Engineer: The target is an integron gene cassette protein from Xanthomonadaceae.

Target sequence: MAMEKLSAYEQRAIEAIAASDPQRDVILAQLATGKCASRDYTGVGLYTNLAVDPSAALLDEARWKIEDMPKGHAEHPELPDGAGLILWVKDGYISCLESYTYEGSWPQDESLFRLAT

Starting minibinder: MSESKKYLKKPGPTFKDFADYASILVMKTPDEDAEEVAEEILEDLKEYYEEKAKKAKSPEEAAEIEKEYEFNAKVLKKILGLTLKEKEKRQ

Structure prediction before any mutation:
């Protein structure tokens, strides 16, 4: 199966998460090779499973304490409390962008998300 | 159980911060323990609101605390349930 490109929203979300993370250069390098392996829309969230080039530099997961894990927040005019964003890492590679609403349904127009940096 | 409360001693300045932290904690927990940890987190939230309600200064304040708990518990259950389902898929 051919993998899809990441959406503009997914790209911006991971870039926003990376911007404040100490390992931002590694995250961005992996993201540059990233493709969407699958999307799971839950009604109140989106799980974007990622595949990145295995030759890319590895993230060091031991550098993150639980309170420092790569996460972010997005605003959307349809979401009163916005959305939470968490970047999953597995075996040193970004593996999933987790997005979920605090209230309301996952919006149809993802281009309206405003990502904080 | 008491170890789980150690991780949640500081509910944070906002519920969103707490919910995001809880999701990360469950994500990082070994798969065989993740459901139990999620349940402990929900119980910690309940206990937090029970203590807050005991300190209410009026029936109106107690009702507001109960509404806040119901909303936040629903949100937290949703988020943790999604995290648990995603961990299960990755097995």
């Amino acid at each position: 199966m051919a993998m899809e490109k990441l959406s503009a929203y997914e790209q911006r979300a991971i870039e926003a998460i990376a911007a404040s993370d100490p390992q931002r250069d590694v995250i961005l390098a992996q993201l540059a090779t990233g493709k969407c392996a699958s999307r799971d829309y839950t009604g109140v969230g989106l799980y974007t499973n990622l595949a990145v080039d295995p030759s890319a530099a590895l993230l060091d997961e031991a550098r993150w304490k639980i309170e420092d894990m790569p996460k972010g927040h997005a605003e959307h005019p349809e979401l009163p409390d916005g959305a939470g964003l968490i970047l999953w890492v597995k075996d040193g590679y970004i593996s999933c962008l987790e997005s979920y609403t605090y209230e309301g349904s996952w919006p149809q127009d993802e281009s309206l998300f405003r990502l904080a940096t | 159980m008491s170890e789980s409360k150690k991780y949640l001693k500081k509910p944070g300045p906002t519920f969103k911060d707490f919910a995001d932290y809880a999701s990360i904690l469950v994500m990082k927990t070994p798969d065989e323990d993740a459901e139990e940890v999620a349940e402990e987190i929900l119980e910690d939230l309940k206990e937090y609101y029970e203590e807050k309600a005991k300190k209410a200064k009026s029936p109106e304040e107690a009702a507001e605390i109960e509404k806040e708990y119901e909303f936040n518990a629903k949100v937290l259950k949703k988020i943790l349930g999604l995290t648990l389902k995603e961990k299960e898929k990755r097995q």

Analyst: All structures and binding outcomes here are computed predictions, not measurements.

Engineer: The first trial is S23->I, in binder helix 2. The serine only grazes target I86, E98 and Y100. What happens?

Analyst: Computed binding goes up sharply, and this becomes the parent. Isoleucine packs against target I86 and Y100, probably covering a hydrophobic patch that serine leaves open.

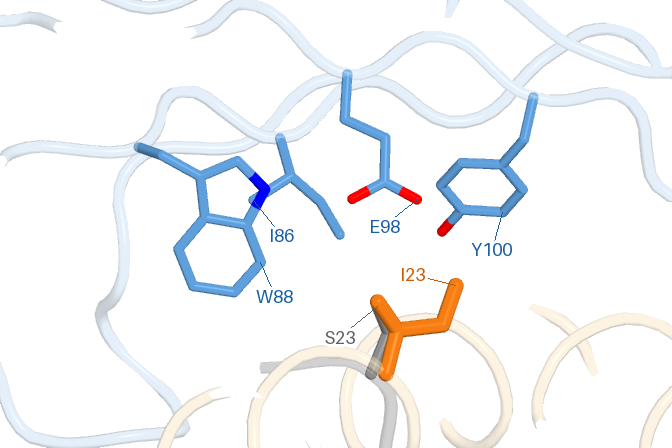
S23->I beside target I86, W88, E98 and Y100, with the old side chain gray, the new one orange and target residues blue. Throughout, dashed lines are the polar contacts of just the one model drawn; the text counts only contacts that most of the models share.

Engineer: What about I23->R with E86->I? Binder I23 covers that patch, while binder E86, in helix 4, rests on target Y47 near the like-charged D40.

Analyst: The pair ranks far lower, with no reliable bound arrangement. Burying arginine's charge may be costly, but the edits aren't separated.

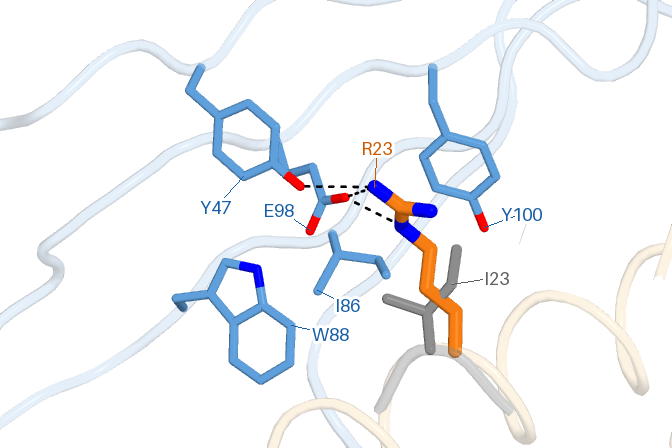
I23->R among target Y47, I86, W88, E98 and Y100.

Engineer: And I24->T? This isoleucine nestles against target I66, M69, I86 and W88.

Analyst: It is predicted to weaken binding greatly, and the binder's placement becomes uncertain. Threonine is probably too small and polar for that hydrophobic cluster.

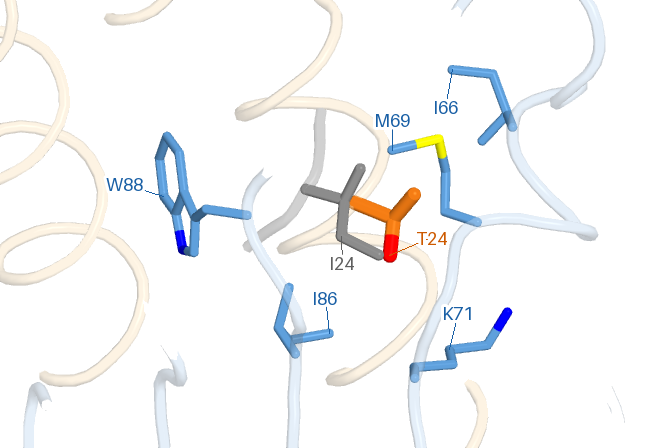
I24->T with target I66, M69, I86 and W88.

Engineer: Next come M27->V and T83->I. The methionine leans on target W88, and the threonine brushes target Y47.

Analyst: The result is far inferior by the score, with no convincing pose. Valine may fall short of the tryptophan, or isoleucine may crowd the interface.

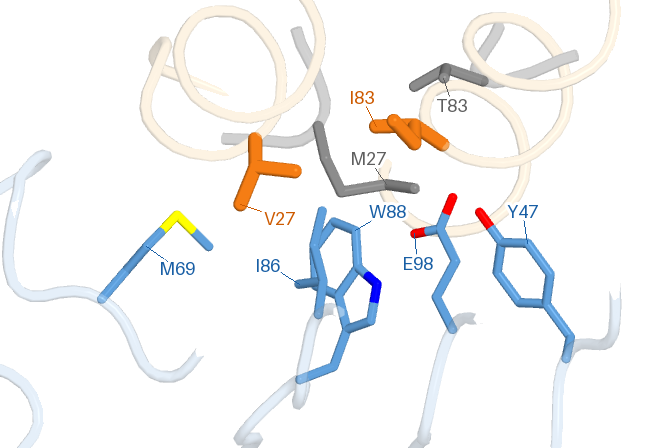
M27->V and T83->I near target Y47, W88 and E98.

Engineer: How does Y21->I fare? The tyrosine lies against target I66.

Analyst: It ranks about level, so the parent stays. Isoleucine only skims target I66 and E67, but binder L25 now meets I66, perhaps compensating.

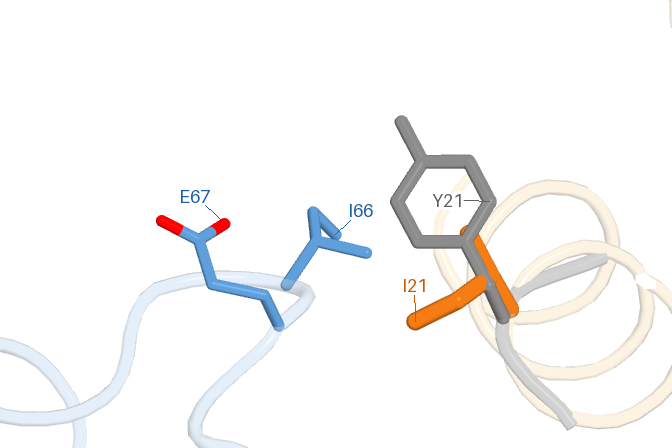
Y21->I beside target I66 and E67.

Engineer: Now D20->Q with I24->K. The aspartate hydrogen-bonds to target Y100 and Y102, and the isoleucine fills the hydrophobic cluster.

Analyst: Computed binding goes down steeply, and no dependable pose emerges. Lysine's charge among nonpolar side chains is a plausible cause, though this trial doesn't isolate it.

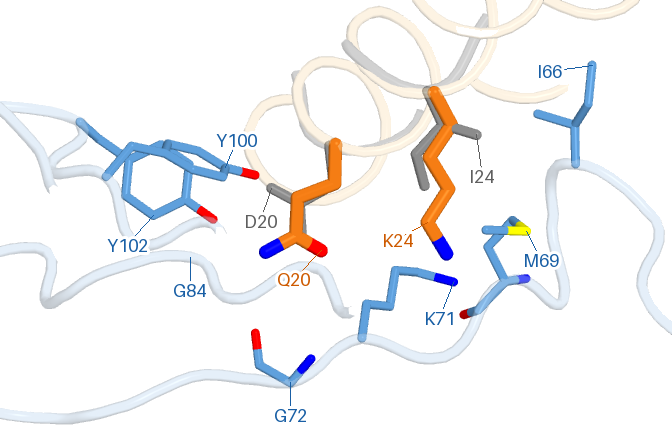
D20->Q and I24->K laid onto the parent's pose, near target I66, M69, Y100 and Y102.

Engineer: What does I23->E do to the packing on target I86 and Y100?

Analyst: The design ranks lower. Glutamate keeps that packing but sits near target E98, so repulsion and partial burial of its charge probably outweigh new hydrogen bonds from binder K78 to the target backbone.

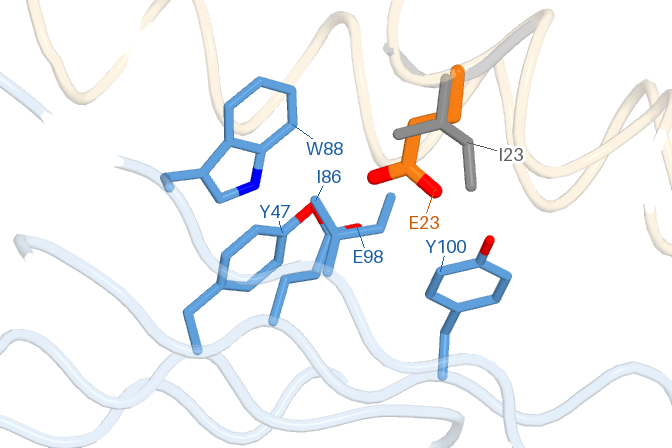
I23->E with target I86, E98 and Y100.

Engineer: And E86->D, where the glutamate touches target Y47 near D40?

Analyst: That is predicted to weaken binding substantially. Aspartate still touches target Y47 and is no longer close to D40, so the contacts don't explain the loss.

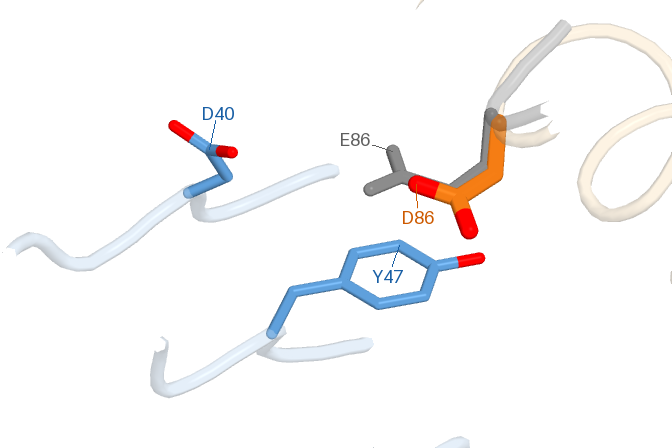
E86->D beside target D40 and Y47.

Engineer: E86->G removes that same side chain from target Y47 altogether. How does it compare?

Analyst: It is inferior to the parent by the score. Glycine makes no lasting target contact and tends to loosen helices, and either could contribute. Neither explains why aspartate fares worse.

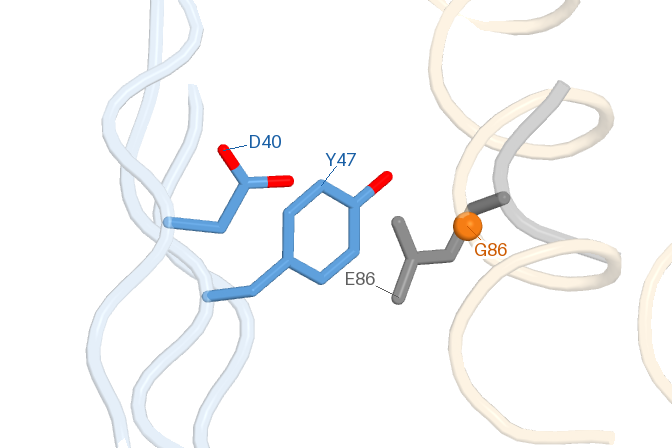
E86->G beside target D40 and Y47.

Engineer: What about D20->Q alone, replacing the aspartate bonded to target Y100 and Y102?

Analyst: It ranks higher and is carried forward. Glutamine keeps the bond to target Y100, packs against K71 and hydrogen-bonds to the backbone of G72 and L85. Its longer reach and its amide, which both donates and accepts, likely help. This points to I24->K as the problem in the earlier pair.

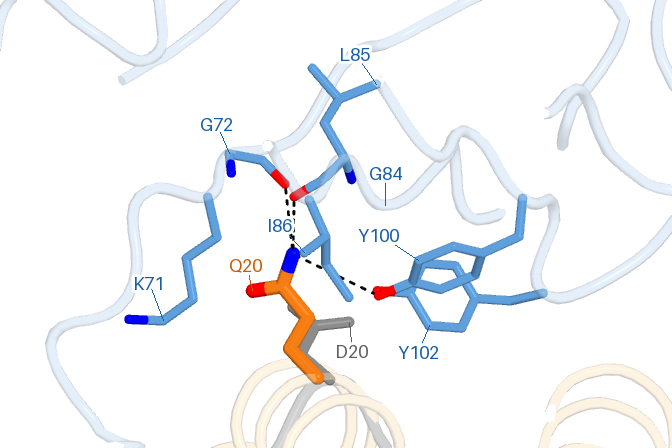
D20->Q among target K71, G72, L85, Y100 and Y102.

Engineer: Then Q20->E, swapping that hydrogen-bonded amide for a carboxylate?

Analyst: Computed binding goes down. Glutamate stays against target K71 but loses the bonds to G72, L85 and Y100, perhaps because it has glutamine's length without its donor group.

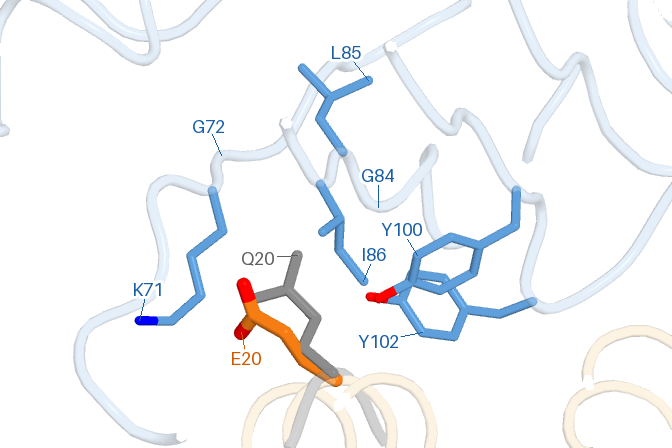
Q20->E among target K71, G72, L85 and Y100.

Engineer: Next are F15->L and Q20->G. The phenylalanine grazes target Y102, and the glutamine holds that polar network.

Analyst: Together they rank lower. Leucine has no persistent target contact, and glycine merely brushes target K71, I86 and Y100. The missing hydrogen bonds may be responsible, although the leucine's share is unknown.

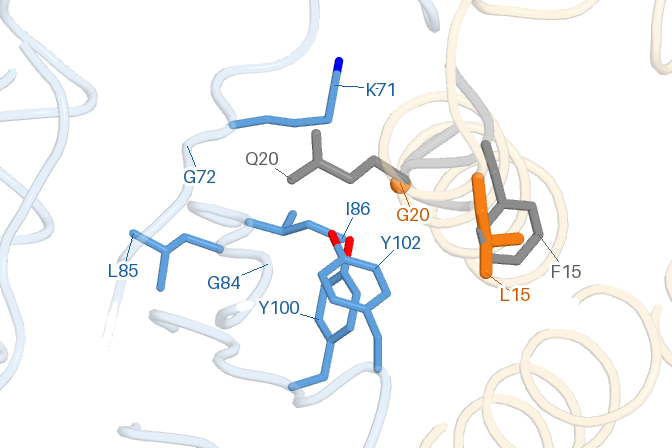
F15->L and Q20->G with target K71, I86, Y100 and Y102.

Engineer: And Q20->L, in place of the glutamine bonded to target G72, L85 and Y100?

Analyst: By the score, it is far inferior. Leucine packs against target K71, I86 and Y100, while binder I79 loses touch with target Y102. Packing apparently cannot replace hydrogen bonding here.

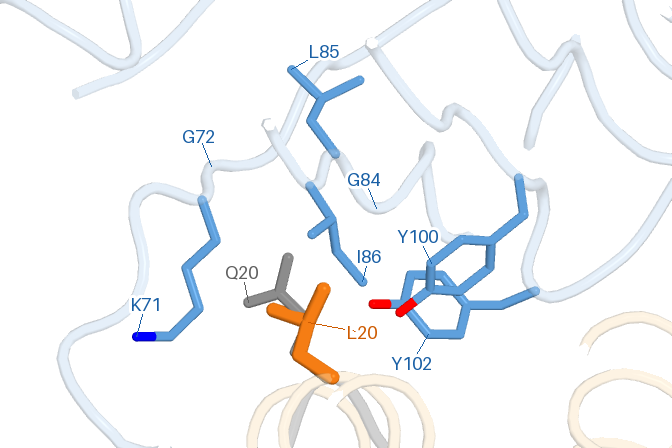
Q20->L among target K71, I86, Y100 and Y102.

Engineer: How about Y21->H? In this parent, the tyrosine touches target I66 and E67.

Analyst: Computed binding is essentially unchanged, and the parent is kept. Histidine holds on to target I66 but not E67, suggesting that the latter contact matters little.

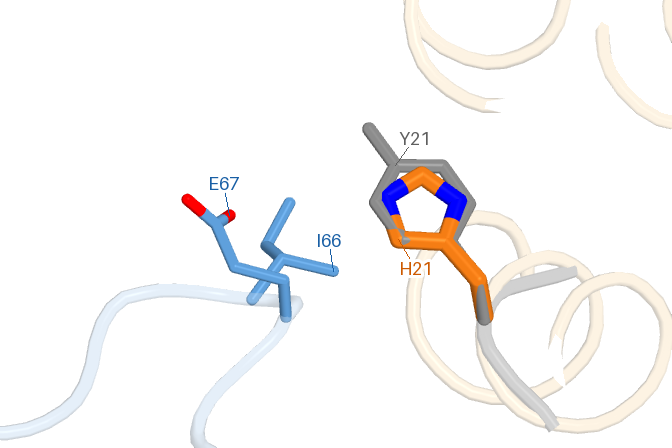
Y21->H beside target I66 and E67.

Engineer: Now Q20->D with I79->L. The glutamine bonds to target G72, L85 and Y100, and the helix 4 isoleucine rests on target Y100 and Y102.

Analyst: The combination is predicted to strengthen binding and becomes the parent. Aspartate bonds to both tyrosines and touches target K71, while leucine packs against target Y100. Binder K78 and L82 gain contacts with target V44 and T42, respectively, though binder R90 loses its bond to target N49. Since aspartate trails glutamine in the earlier comparison, leucine may be seating helix 4 better, but this trial doesn't isolate it.

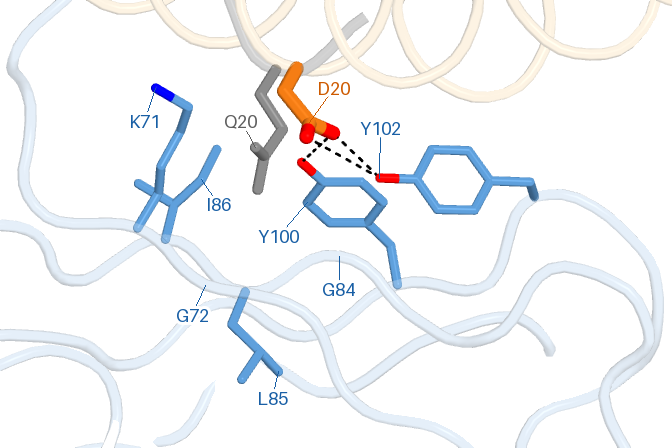
Q20->D among target K71, G72, L85, Y100 and Y102.

Engineer: What happens with T83->V, where the threonine lightly touches target Y47?

Analyst: It ranks far lower. Valine only skims target Y47 and E98, while binder K16 and D20 lose their packing on target H73 and K71, respectively. The two side chains are similar in size, so the hydroxyl may matter, but the contacts don't show how.

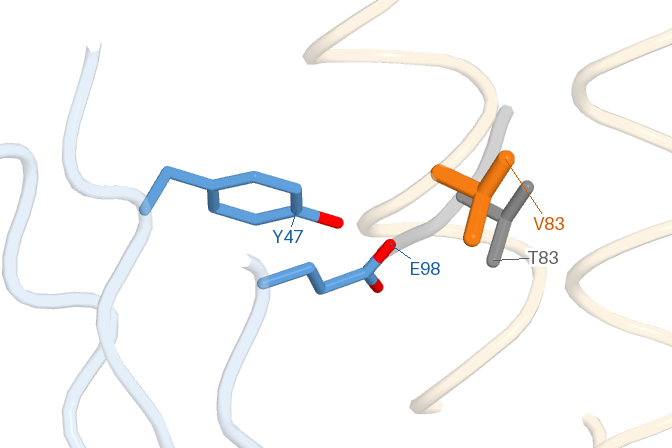
T83->V beside target Y47 and E98.

Engineer: And K16->Y with D20->Q? The lysine lies against target H73 and Y102 and bonds to the backbone of D81. The aspartate touches target K71 and bonds to Y100 and Y102.

Analyst: Computed binding goes down sharply, and the binder settles in a different position. Tyrosine lands on target Y47 and W88, while glutamine bonds to target E98 and rests on Y100. Binder L82 leaves target T42. The bulky ring may not fit the lysine's site, though glutamine could also suit this parent less well.

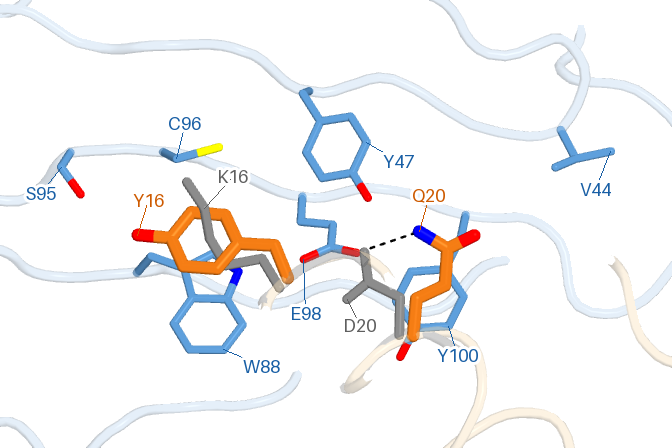
K16->Y and D20->Q near target Y47, W88, E98 and Y100, with the old binder laid onto the new pose.

Engineer: How does E86->D do in this parent? The glutamate still rests on target Y47 near D40.

Analyst: It is predicted to weaken binding. Aspartate keeps the contact with target Y47, and binder R90 regains its bond to target N49, but binder D20 slips off target K71. The shorter side chain may support the helix less well, though the contacts give no clear answer.

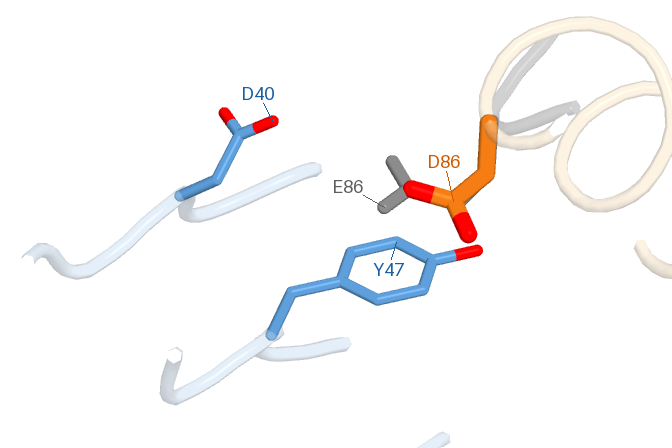
E86->D beside target D40 and Y47.

Engineer: Which design is best overall, and what does this target want?

Analyst: The best carries S23->I and I79->L, with position 20 back at aspartate. It ranks far higher than the start, and its interface is predicted with confidence.

Final sequence: MSESKKYLKKPGPTFKDFADYAIILVMKTPDEDAEEVAEEILEDLKEYYEEKAKKAKSPEEAAEIEKEYEFNAKVLKKLLGLTLKEKEKRQ

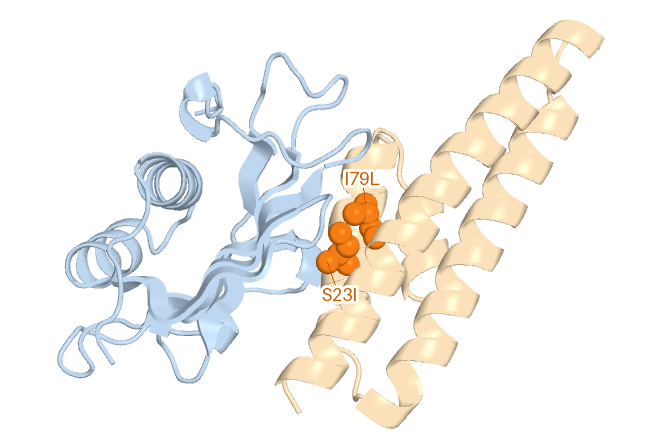
The final complex, with the target pale blue, the binder pale orange and the side chains from S23->I and I79->L as orange spheres.

The predictions favor a hydrophobic center on binder helix 2, with I23 on target I86 and Y100, and I24 among target I66, M69, I86 and W88. Binder M27 adds packing on target W88. Charged or small polar side chains are best avoided at binder positions 23 and 24.

Binder position 20 favors a side chain that hydrogen-bonds to target Y100. Aspartate and glutamine both do, depending on the parent, whereas glutamate and leucine rank lower. Binder K16 is best kept, although it changes only in a pair, and position 21 tolerates isoleucine or histidine.

On binder helix 4, the favored design has L79 on target Y100, K78 on target V44, L82 on target T42 and a salt bridge from K89 to target D40. The predictions also favor keeping binder T83 and E86, where even conservative edits rank lower despite the modest contacts.